Fitting a minibinder to an SH3 domain-containing protein

The target was an SH3 domain-containing protein from Actinomycetes, and the sequence used may be just one domain of it: MSIRVLHDHDIPSRRAIRVRPGECVRVGERSPEWPAFVFVVTTNGEGWVPERHLDASRPEAIVCDDYDTQELPVGTGDLVEVLRSDDPSAWSWCRDRDGREGWVPHSALT

The binding site lay across a set of strands and their neighbouring loops. The starting design was a 65-residue minibinder that met this surface with two helices: SRAERAARLREILERLRRELRETFAMAFGADGEVSEEERAALARRLERLARKYRKAYRMLKEVEQ

Predicted complex (target, then binder):
Amino acid sequence: MSIRVLHDHDIPSRRAIRVRPGECVRVGERSPEWPAFVFVVTTNGEGWVPERHLDASRPEAIVCDDYDTQELPVGTGDLVEVLRSDDPSAWSWCRDRDGREGWVPHSALT
Amino acid sequence: SRAERAARLREILERLRRELRETFAMAFGADGEVSEEERAALARRLERLARKYRKAYRMLKEVEQ
């Protein structure tokens, strides 16, 4: 399903990470802007991951579900294809016209 | 039964989580200091445990579908 982007979404320069089930990560702060997300530190990097993808253990947690932190930069008026929507996090995984994929916040799409 | 398979898989996943947490604490815990060689061995064990976890996780997801 294709949709026009309503608001710009710029992304951080931080390299994306992927966490896989069974991986152990250190859990930091909850995002004040995105309450579903907590900061995780892994041996390969760091990034924001929805808390529901982690078990309840702290300060280390086990990843229970796969997650890629890659975000997709988009501008107002861009056409993106929504490949899957994640309502609990309020982000959708999208593809732009160049074939690049990543998360776009629902606030940029509605 | 489907329910019995799911229960066994949840037990396996819980055991693997315990092993993962224990192994991680040995490698990176506040009280432990390990050599670079020892940390590498623990990291390889973490990877083996994580692969077992992913297999059980996939099987549970298939049972629950």
């Amino acid at each position: 399903m294709s949709i026009r982007v309503l608001h710009d979404h710029d992304i951080p320069s931080r390299r994306a990470i992927r966490v896989r089930p069974g991986e152990c990560v250190r859990v930091g702060e909850r995002s004040p802007e995105w309450p579903a997300f907590v900061f995780v530190v892994t041996t390969n990097g760091e990034g924001w991951v929805p808390e529901r993808h982690l078990d309840a253990s702290r300060p280390e947690a086990i990843v229970c579900d796969d997650y890629d932190t890659q975000e997709l930069p988009v501008g107002t008026g861009d056409l993106v294809e929504v490949l899957r929507s994640d309502d609990p996090s309020a982000w959708s995984w999208c593809r732009d016209r160049d074939g690049r994929e990543g998360w776009v916040p629902h606030s940029a799409l509605t | 039964s489907r329910a019995e398979r799911a229960a066994r898989l949840r037990e396996i996943l819980e055991r693997l989580r315990r092993e993962l947490r224990e192994t991680f604490a040995m490698a990176f815990g506040a009280d432990g200091e390990v050599s670079e060689e020892e940390r590498a061995a623990l990291a390889r064990r973490l990877e083996r445990l994580a692969r077992k976890y992913r297999k059980a996780y996939r099987m549970l997801k298939e049972v629950e579908q």

All the structures and outcomes described here were predicted by computer, and none was measured in a laboratory.

At the start, the binder's first helix lay against target residues Gly22, Cys24, Glu60 and Ile62 in the strands, and reached Asp55 and Ser57 in a loop. Its second helix covered the target's Arg20, Pro21 and Gly22 and extended to Cys64 and Asp65. A script chose the swaps, and each mutant was built from and compared with the best design so far, called the reference.

The first mutant carried Gly32Ala, in a binder loop where the glycine had no lasting contact with the target. Predicted binding was essentially unchanged, and the starting design remained the reference. The alanine made no steady contact either. Elsewhere, a hydrogen bond from binder Arg21 to target Ser57 disappeared at no apparent cost.

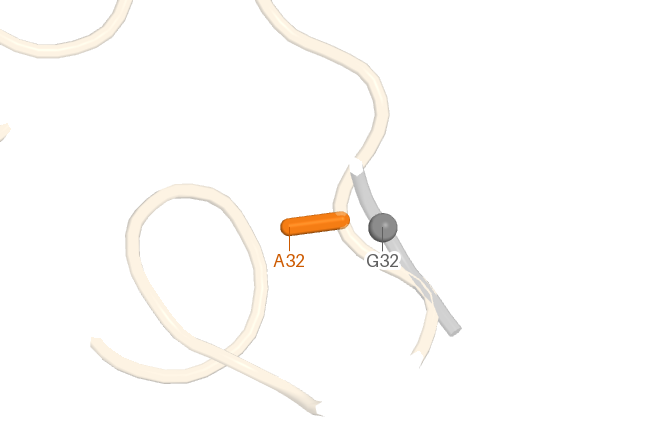
Gly32Ala, with the old binder laid onto the new pose, the old residue gray and the new one orange; target residues, blue in close-ups, are too distant to be drawn here. The close-ups each come from a single predicted structure, whose polar contacts are dashed; only those that persist from model to model count as bonds in the text.

Arg54Tyr changed a second-helix residue that rested against the target's Pro21, hydrogen-bonded to its backbone, and touched the similarly charged target Arg20. The swap was predicted to impair binding and was dropped. The mutant could not be placed reliably on the target. Any relief of charge repulsion may have been outweighed by the difficulty of fitting a rigid ring against this loop.

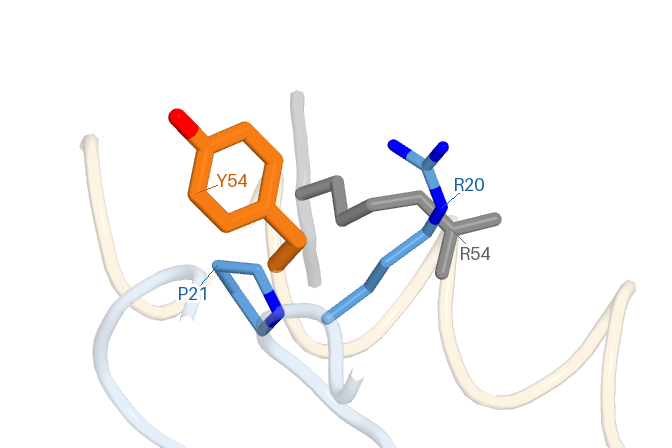
Arg54Tyr beside target residues Arg20 and Pro21.

Next door, Tyr53Thr replaced a ring that lay over the target's Pro21 and Gly22. This was predicted to impair binding severely, so the tyrosine stayed. No dependable bound structure emerged. Glycine leaves an open patch of backbone that a large side chain can cover, and threonine was probably too short and polar for the job.

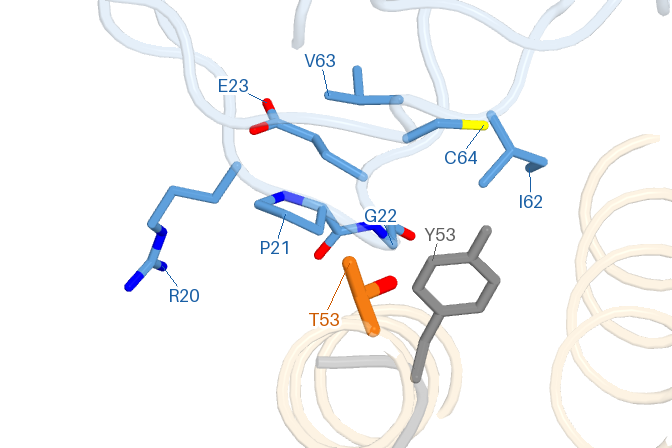
Tyr53Thr laid onto the earlier pose, near target residues including Pro21, Gly22 and Ile62.

Arg21Ser and Phe28Ile came together on the first helix. Arg21 had formed a salt bridge with the target's Asp55, hydrogen-bonded to its Ser57 and leaned on its Ile62, while Phe28 had no steady partner. The pair was predicted to improve binding, and this mutant became the reference.

Ser21 now hydrogen-bonded to target Glu60, and Ile28 grazed target Arg26 and Thr43. Binder Phe24 spread onto the target's Val25, Arg26 and Thr42. On the second helix, Tyr53 and Tyr57 let go of target Pro21, and Tyr57 lost its hydrogen bond to target Asp65. The binder seems to have settled more fully onto the strands, although neither swap can be credited alone.

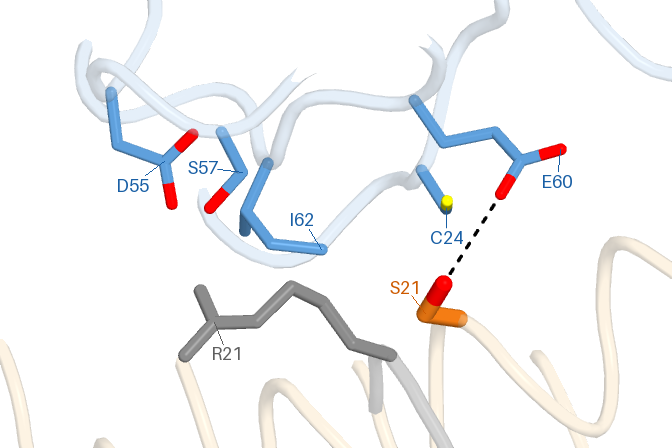
Arg21Ser with target residues Cys24, Asp55, Ser57, Glu60 and Ile62.

Tyr53Thr was then tried in the new reference, where the tyrosine touched target Gly22 and Ile62. Again it was predicted to impair binding badly, and it was discarded. The binder had no clear position on the target, plausibly because threonine offered too little nonpolar surface to span those residues.

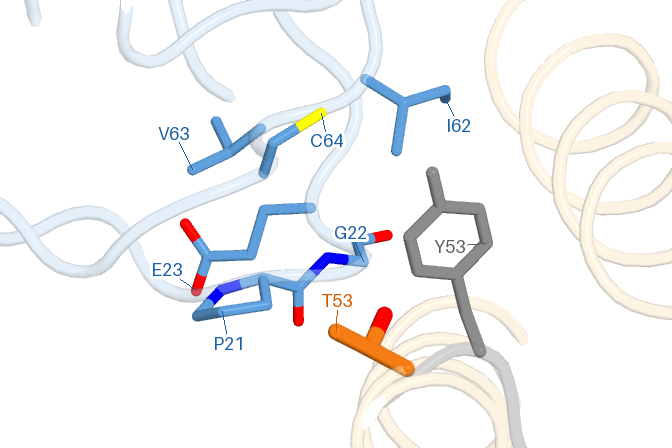
Tyr53Thr superimposed on the earlier pose, with target Gly22, Ile62 and their neighbours.

Arg17Leu altered a first-helix residue that lay against target Ile62. Predicted binding was greatly impaired, and the arginine was retained. Leucine might seem a natural partner for isoleucine, but no trustworthy complex was found. Arginine's length and polar tip may better suit a spot close to the target's Asp55 and Ser57.

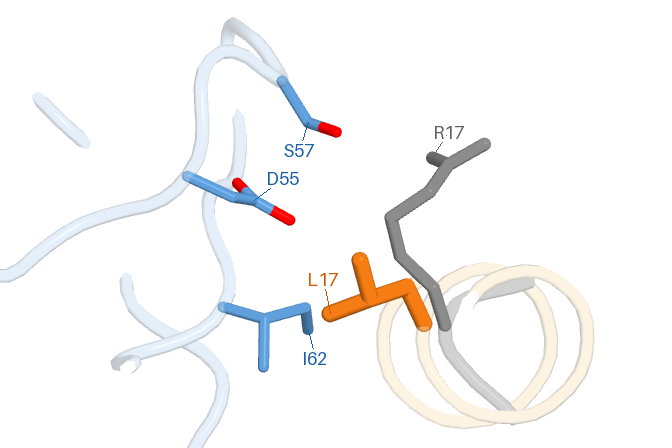
Arg17Leu laid onto the earlier pose, beside target Asp55, Ser57 and Ile62.

One turn along the helix, Leu20Tyr changed another residue touching target Ile62. The swap was predicted to impair binding sharply and was not kept. The binding arrangement was uncertain, but a likely reason is that a bulky ring had too little room between helix and strands.

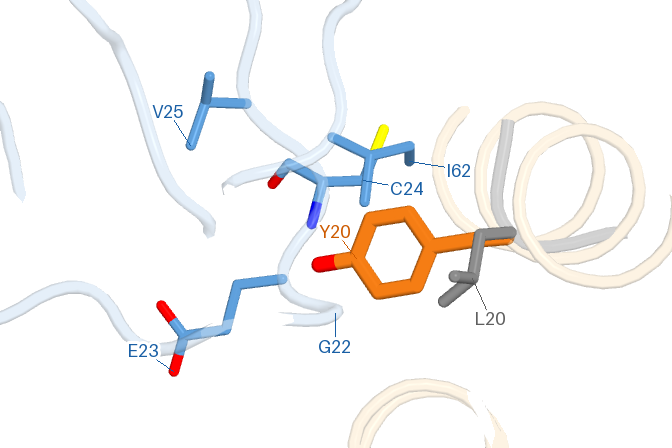
Leu20Tyr laid onto the earlier pose, with target Gly22 through Val25 and Ile62.

Ile28Leu moved a branch within the binder side chain that brushed target Arg26 and Thr43. It was predicted to impair binding, leaving the reference as it was. The mutant had no reliable placement, and the isoleucine's light contacts did not explain why so small a change mattered.

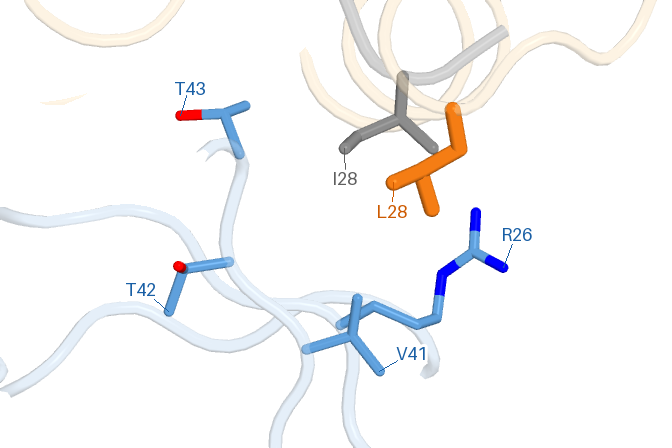
Ile28Leu near target Arg26, Val41, Thr42 and Thr43.

On the second helix, Ala50Gln lengthened a side chain that sat against target Gly22. The prediction was for impaired binding, so alanine stayed. Glutamine reached both Gly22 and Glu23 on the target, but binder Arg17 lost touch with target Ile62. The longer side chain may have nudged the binder out of its seat.

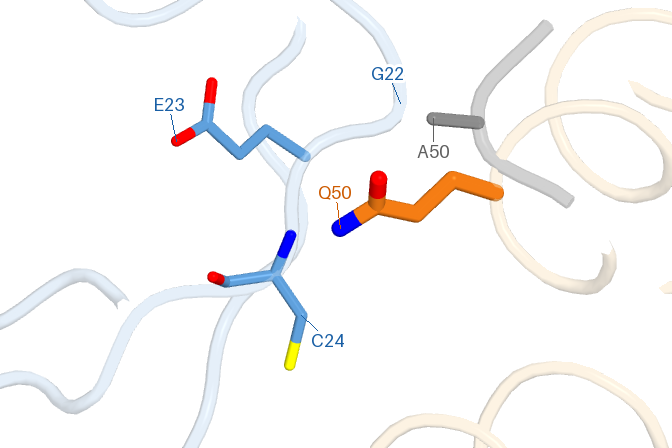
Ala50Gln with target Gly22, Glu23 and Cys24.

Leu20Ala shortened the first-helix leucine that rested on target Ile62. This swap was predicted to improve binding, and it joined Ser21 and Ile28 in the reference. The alanine contacted target Cys24 instead. Together with the tyrosine result, this suggested a tight spot where a small side chain lets the helix lie comfortably on the strands.

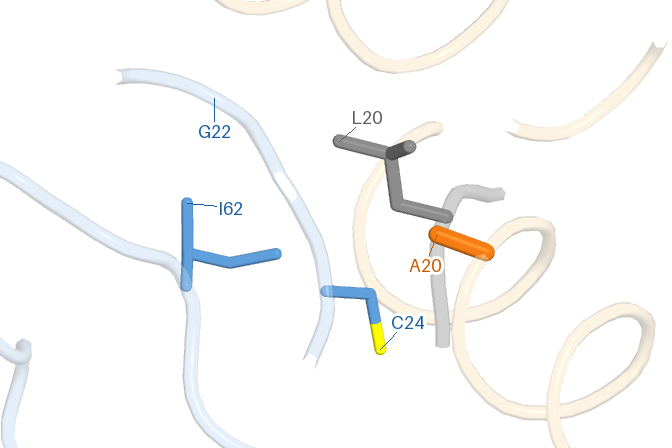
Leu20Ala with target Gly22, Cys24 and Ile62.

The next mutant combined Phe24Tyr and Tyr53Phe, adding a hydroxyl to one binder ring and removing it from another. Phe24 had covered the target's Cys24, Val25, Arg26, Thr42, Thr43 and Glu60, while Tyr53 lay on its Gly22 and Ile62. Together the swaps were predicted to impair binding severely, and both were dropped. With no credible bound structure, this mutant alone could not show which was responsible.

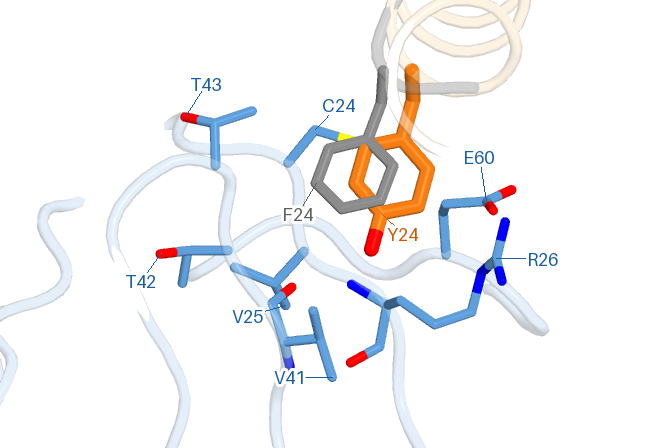
Phe24Tyr laid onto the earlier pose, among target residues including Cys24, Val25, Arg26 and Thr42.

Ser21Asn replaced the binder serine that touched and hydrogen-bonded to target Glu60. Binding was predicted to be much impaired, and serine was kept. Asparagine only skimmed the target's Cys24, Glu60 and Ile62, without the hydrogen bond, and binder Ala20 came away from target Cys24. The larger amide probably could not reproduce serine's close fit.

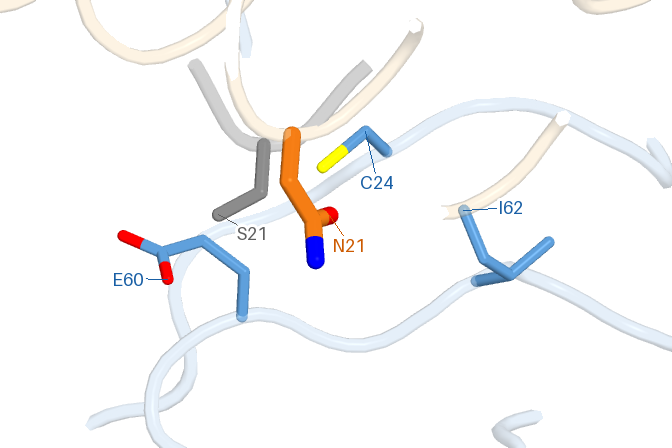
Ser21Asn beside target Cys24, Glu60 and Ile62.

Glu47Tyr changed a second-helix residue with no persistent target contact. It was predicted to impair binding and went no further. The tyrosine found no steady partner either, so the contacts left this result unexplained.

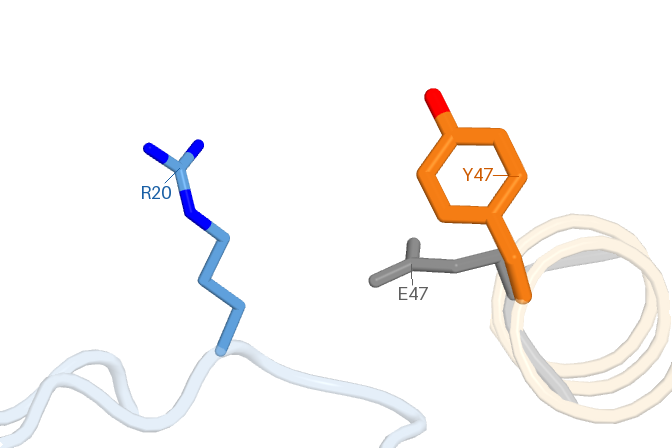
Glu47Tyr with target Arg20.

Arg54Leu revisited the binder arginine that lay against target Pro21 and hydrogen-bonded to its backbone. It made little difference to predicted binding, and the reference kept arginine. Leucine preserved the contact with the proline without the hydrogen bond. That bond therefore looked dispensable, and the earlier trouble with tyrosine was more likely a matter of shape.

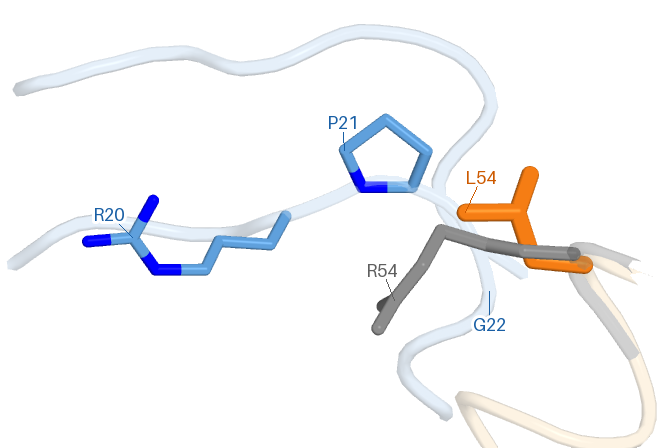
Arg54Leu beside target Arg20, Pro21 and Gly22.

Glu47Gln and Tyr53Ile were paired next, the first at a position without steady contacts and the second where tyrosine covered target Gly22 and Ile62. Predicted binding held about level, and neither swap was carried forward. Gln47 stayed unengaged, Ile53 kept the tyrosine's partners, and binder Ala50 gained contact with target Glu23. At least in this pairing, a sizeable nonpolar side chain seemed able to stand in for the ring.

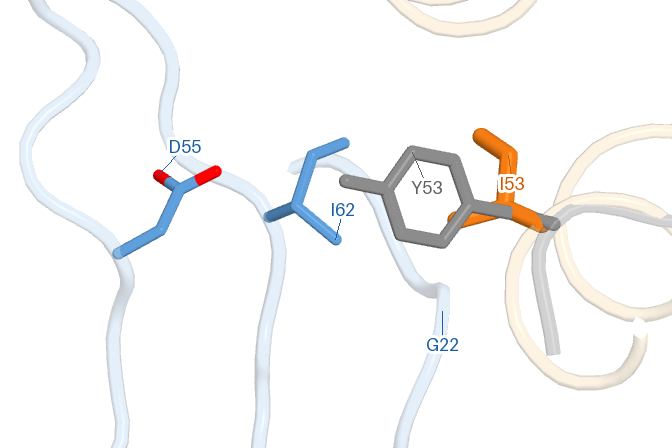
Tyr53Ile with target Gly22, Asp55 and Ile62.

Another double mutant joined Phe24Tyr, at the ring spread over the strands around target Val25, with Tyr53Lys, at the ring over target Gly22 and Ile62. It was predicted to impair binding heavily and was set aside. No convincing complex emerged. Lysine's charge may have suited that nonpolar patch poorly, but its effect could not be separated from that of Phe24Tyr.

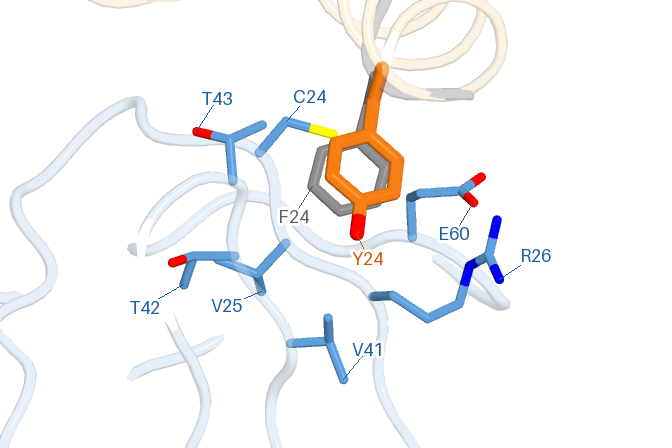
Phe24Tyr superimposed on the earlier pose, with target residues including Cys24, Arg26, Thr43 and Glu60.

Phe24Tyr then appeared alone, adding just a hydroxyl to the ring that touched target Cys24, Val25, Arg26, Thr42, Thr43 and Glu60. That was enough to impair predicted binding severely, and the reference stood. The tyrosine hydrogen-bonded to the backbone of target Arg26 and Val41 but lost contact with the threonines. Those bonds may not have repaid the cost of stripping water from the hydroxyl and making room for it. This swap could account for both double mutants that contained it, leaving the effects of Tyr53Phe and Tyr53Lys unknown.

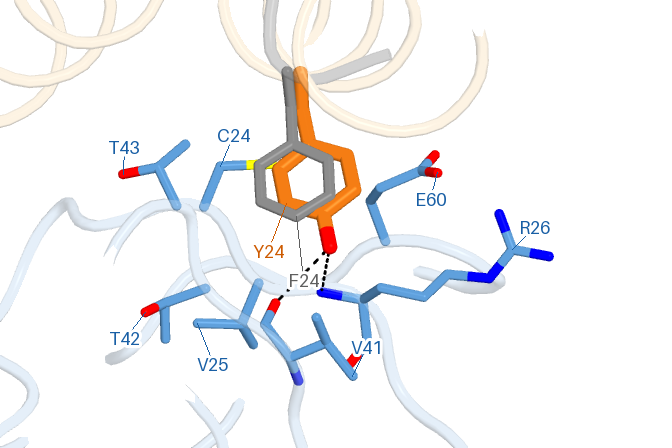
Phe24Tyr with target Cys24 through Arg26, Val41 through Thr43, and Glu60.

Phe24Leu exchanged the same ring, with the same broad footprint, for a branched nonpolar side chain. It was predicted to improve binding and entered the reference. Leucine touched only the target's Cys24, Val25 and Arg26, but binder Ile28 now pressed against target Arg26 and Val41, and binder Ala43 met target Thr43. A more compact residue here probably allowed the surrounding surfaces to close together.

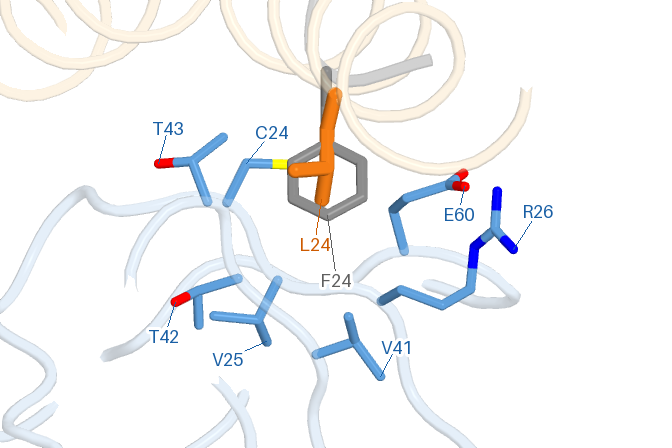
Phe24Leu with target Cys24 through Arg26, Val41 through Thr43, and Glu60.

That mutant was the best design overall. Its accumulated swaps, Leu20Ala, Arg21Ser, Phe24Leu and Phe28Ile, were predicted to improve binding greatly over the start, and its interface was modelled with confidence. Its sequence was: SRAERAARLREILERLRREASETLAMAIGADGEVSEEERAALARRLERLARKYRKAYRMLKEVEQ

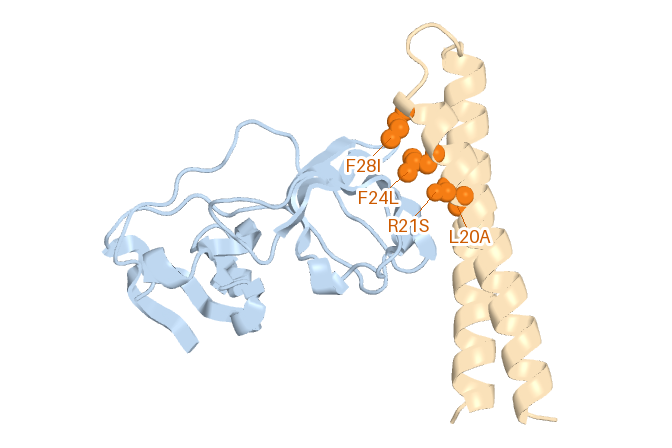
The final complex, with the target pale blue, the binder pale orange and the side chains that differ from the start shown as orange spheres.

Against this target, the predictions favored a first helix that met the strands with compact side chains. That meant alanine at binder position 20 against target Cys24, serine at 21 hydrogen-bonding to target Glu60, leucine at 24 over target Cys24 through Arg26, and isoleucine at 28 against target Arg26 and Val41. Position 17 favored the long, polar arginine, which in the final model lay on target Ile62 and hydrogen-bonded to target Ser57.

On the second helix, the predictions favored a small residue at position 50, beside target Glu23, and a substantial, largely nonpolar one at 53, tyrosine or apparently isoleucine, over target Gly22 and Ile62. Either arginine or leucine served at 54 against target Pro21. Binder Ala43 also joined the interface, though it was never varied.

The swaps to avoid, by these predictions, were tyrosine at binder positions 20, 24, 47 or 54, asparagine at 21, glutamine at 50, leucine at 17 or 28, and threonine at 53. Overall, the models appeared to reward a close fit of the whole helical face more than extra contacts or hydrogen bonds from any single side chain.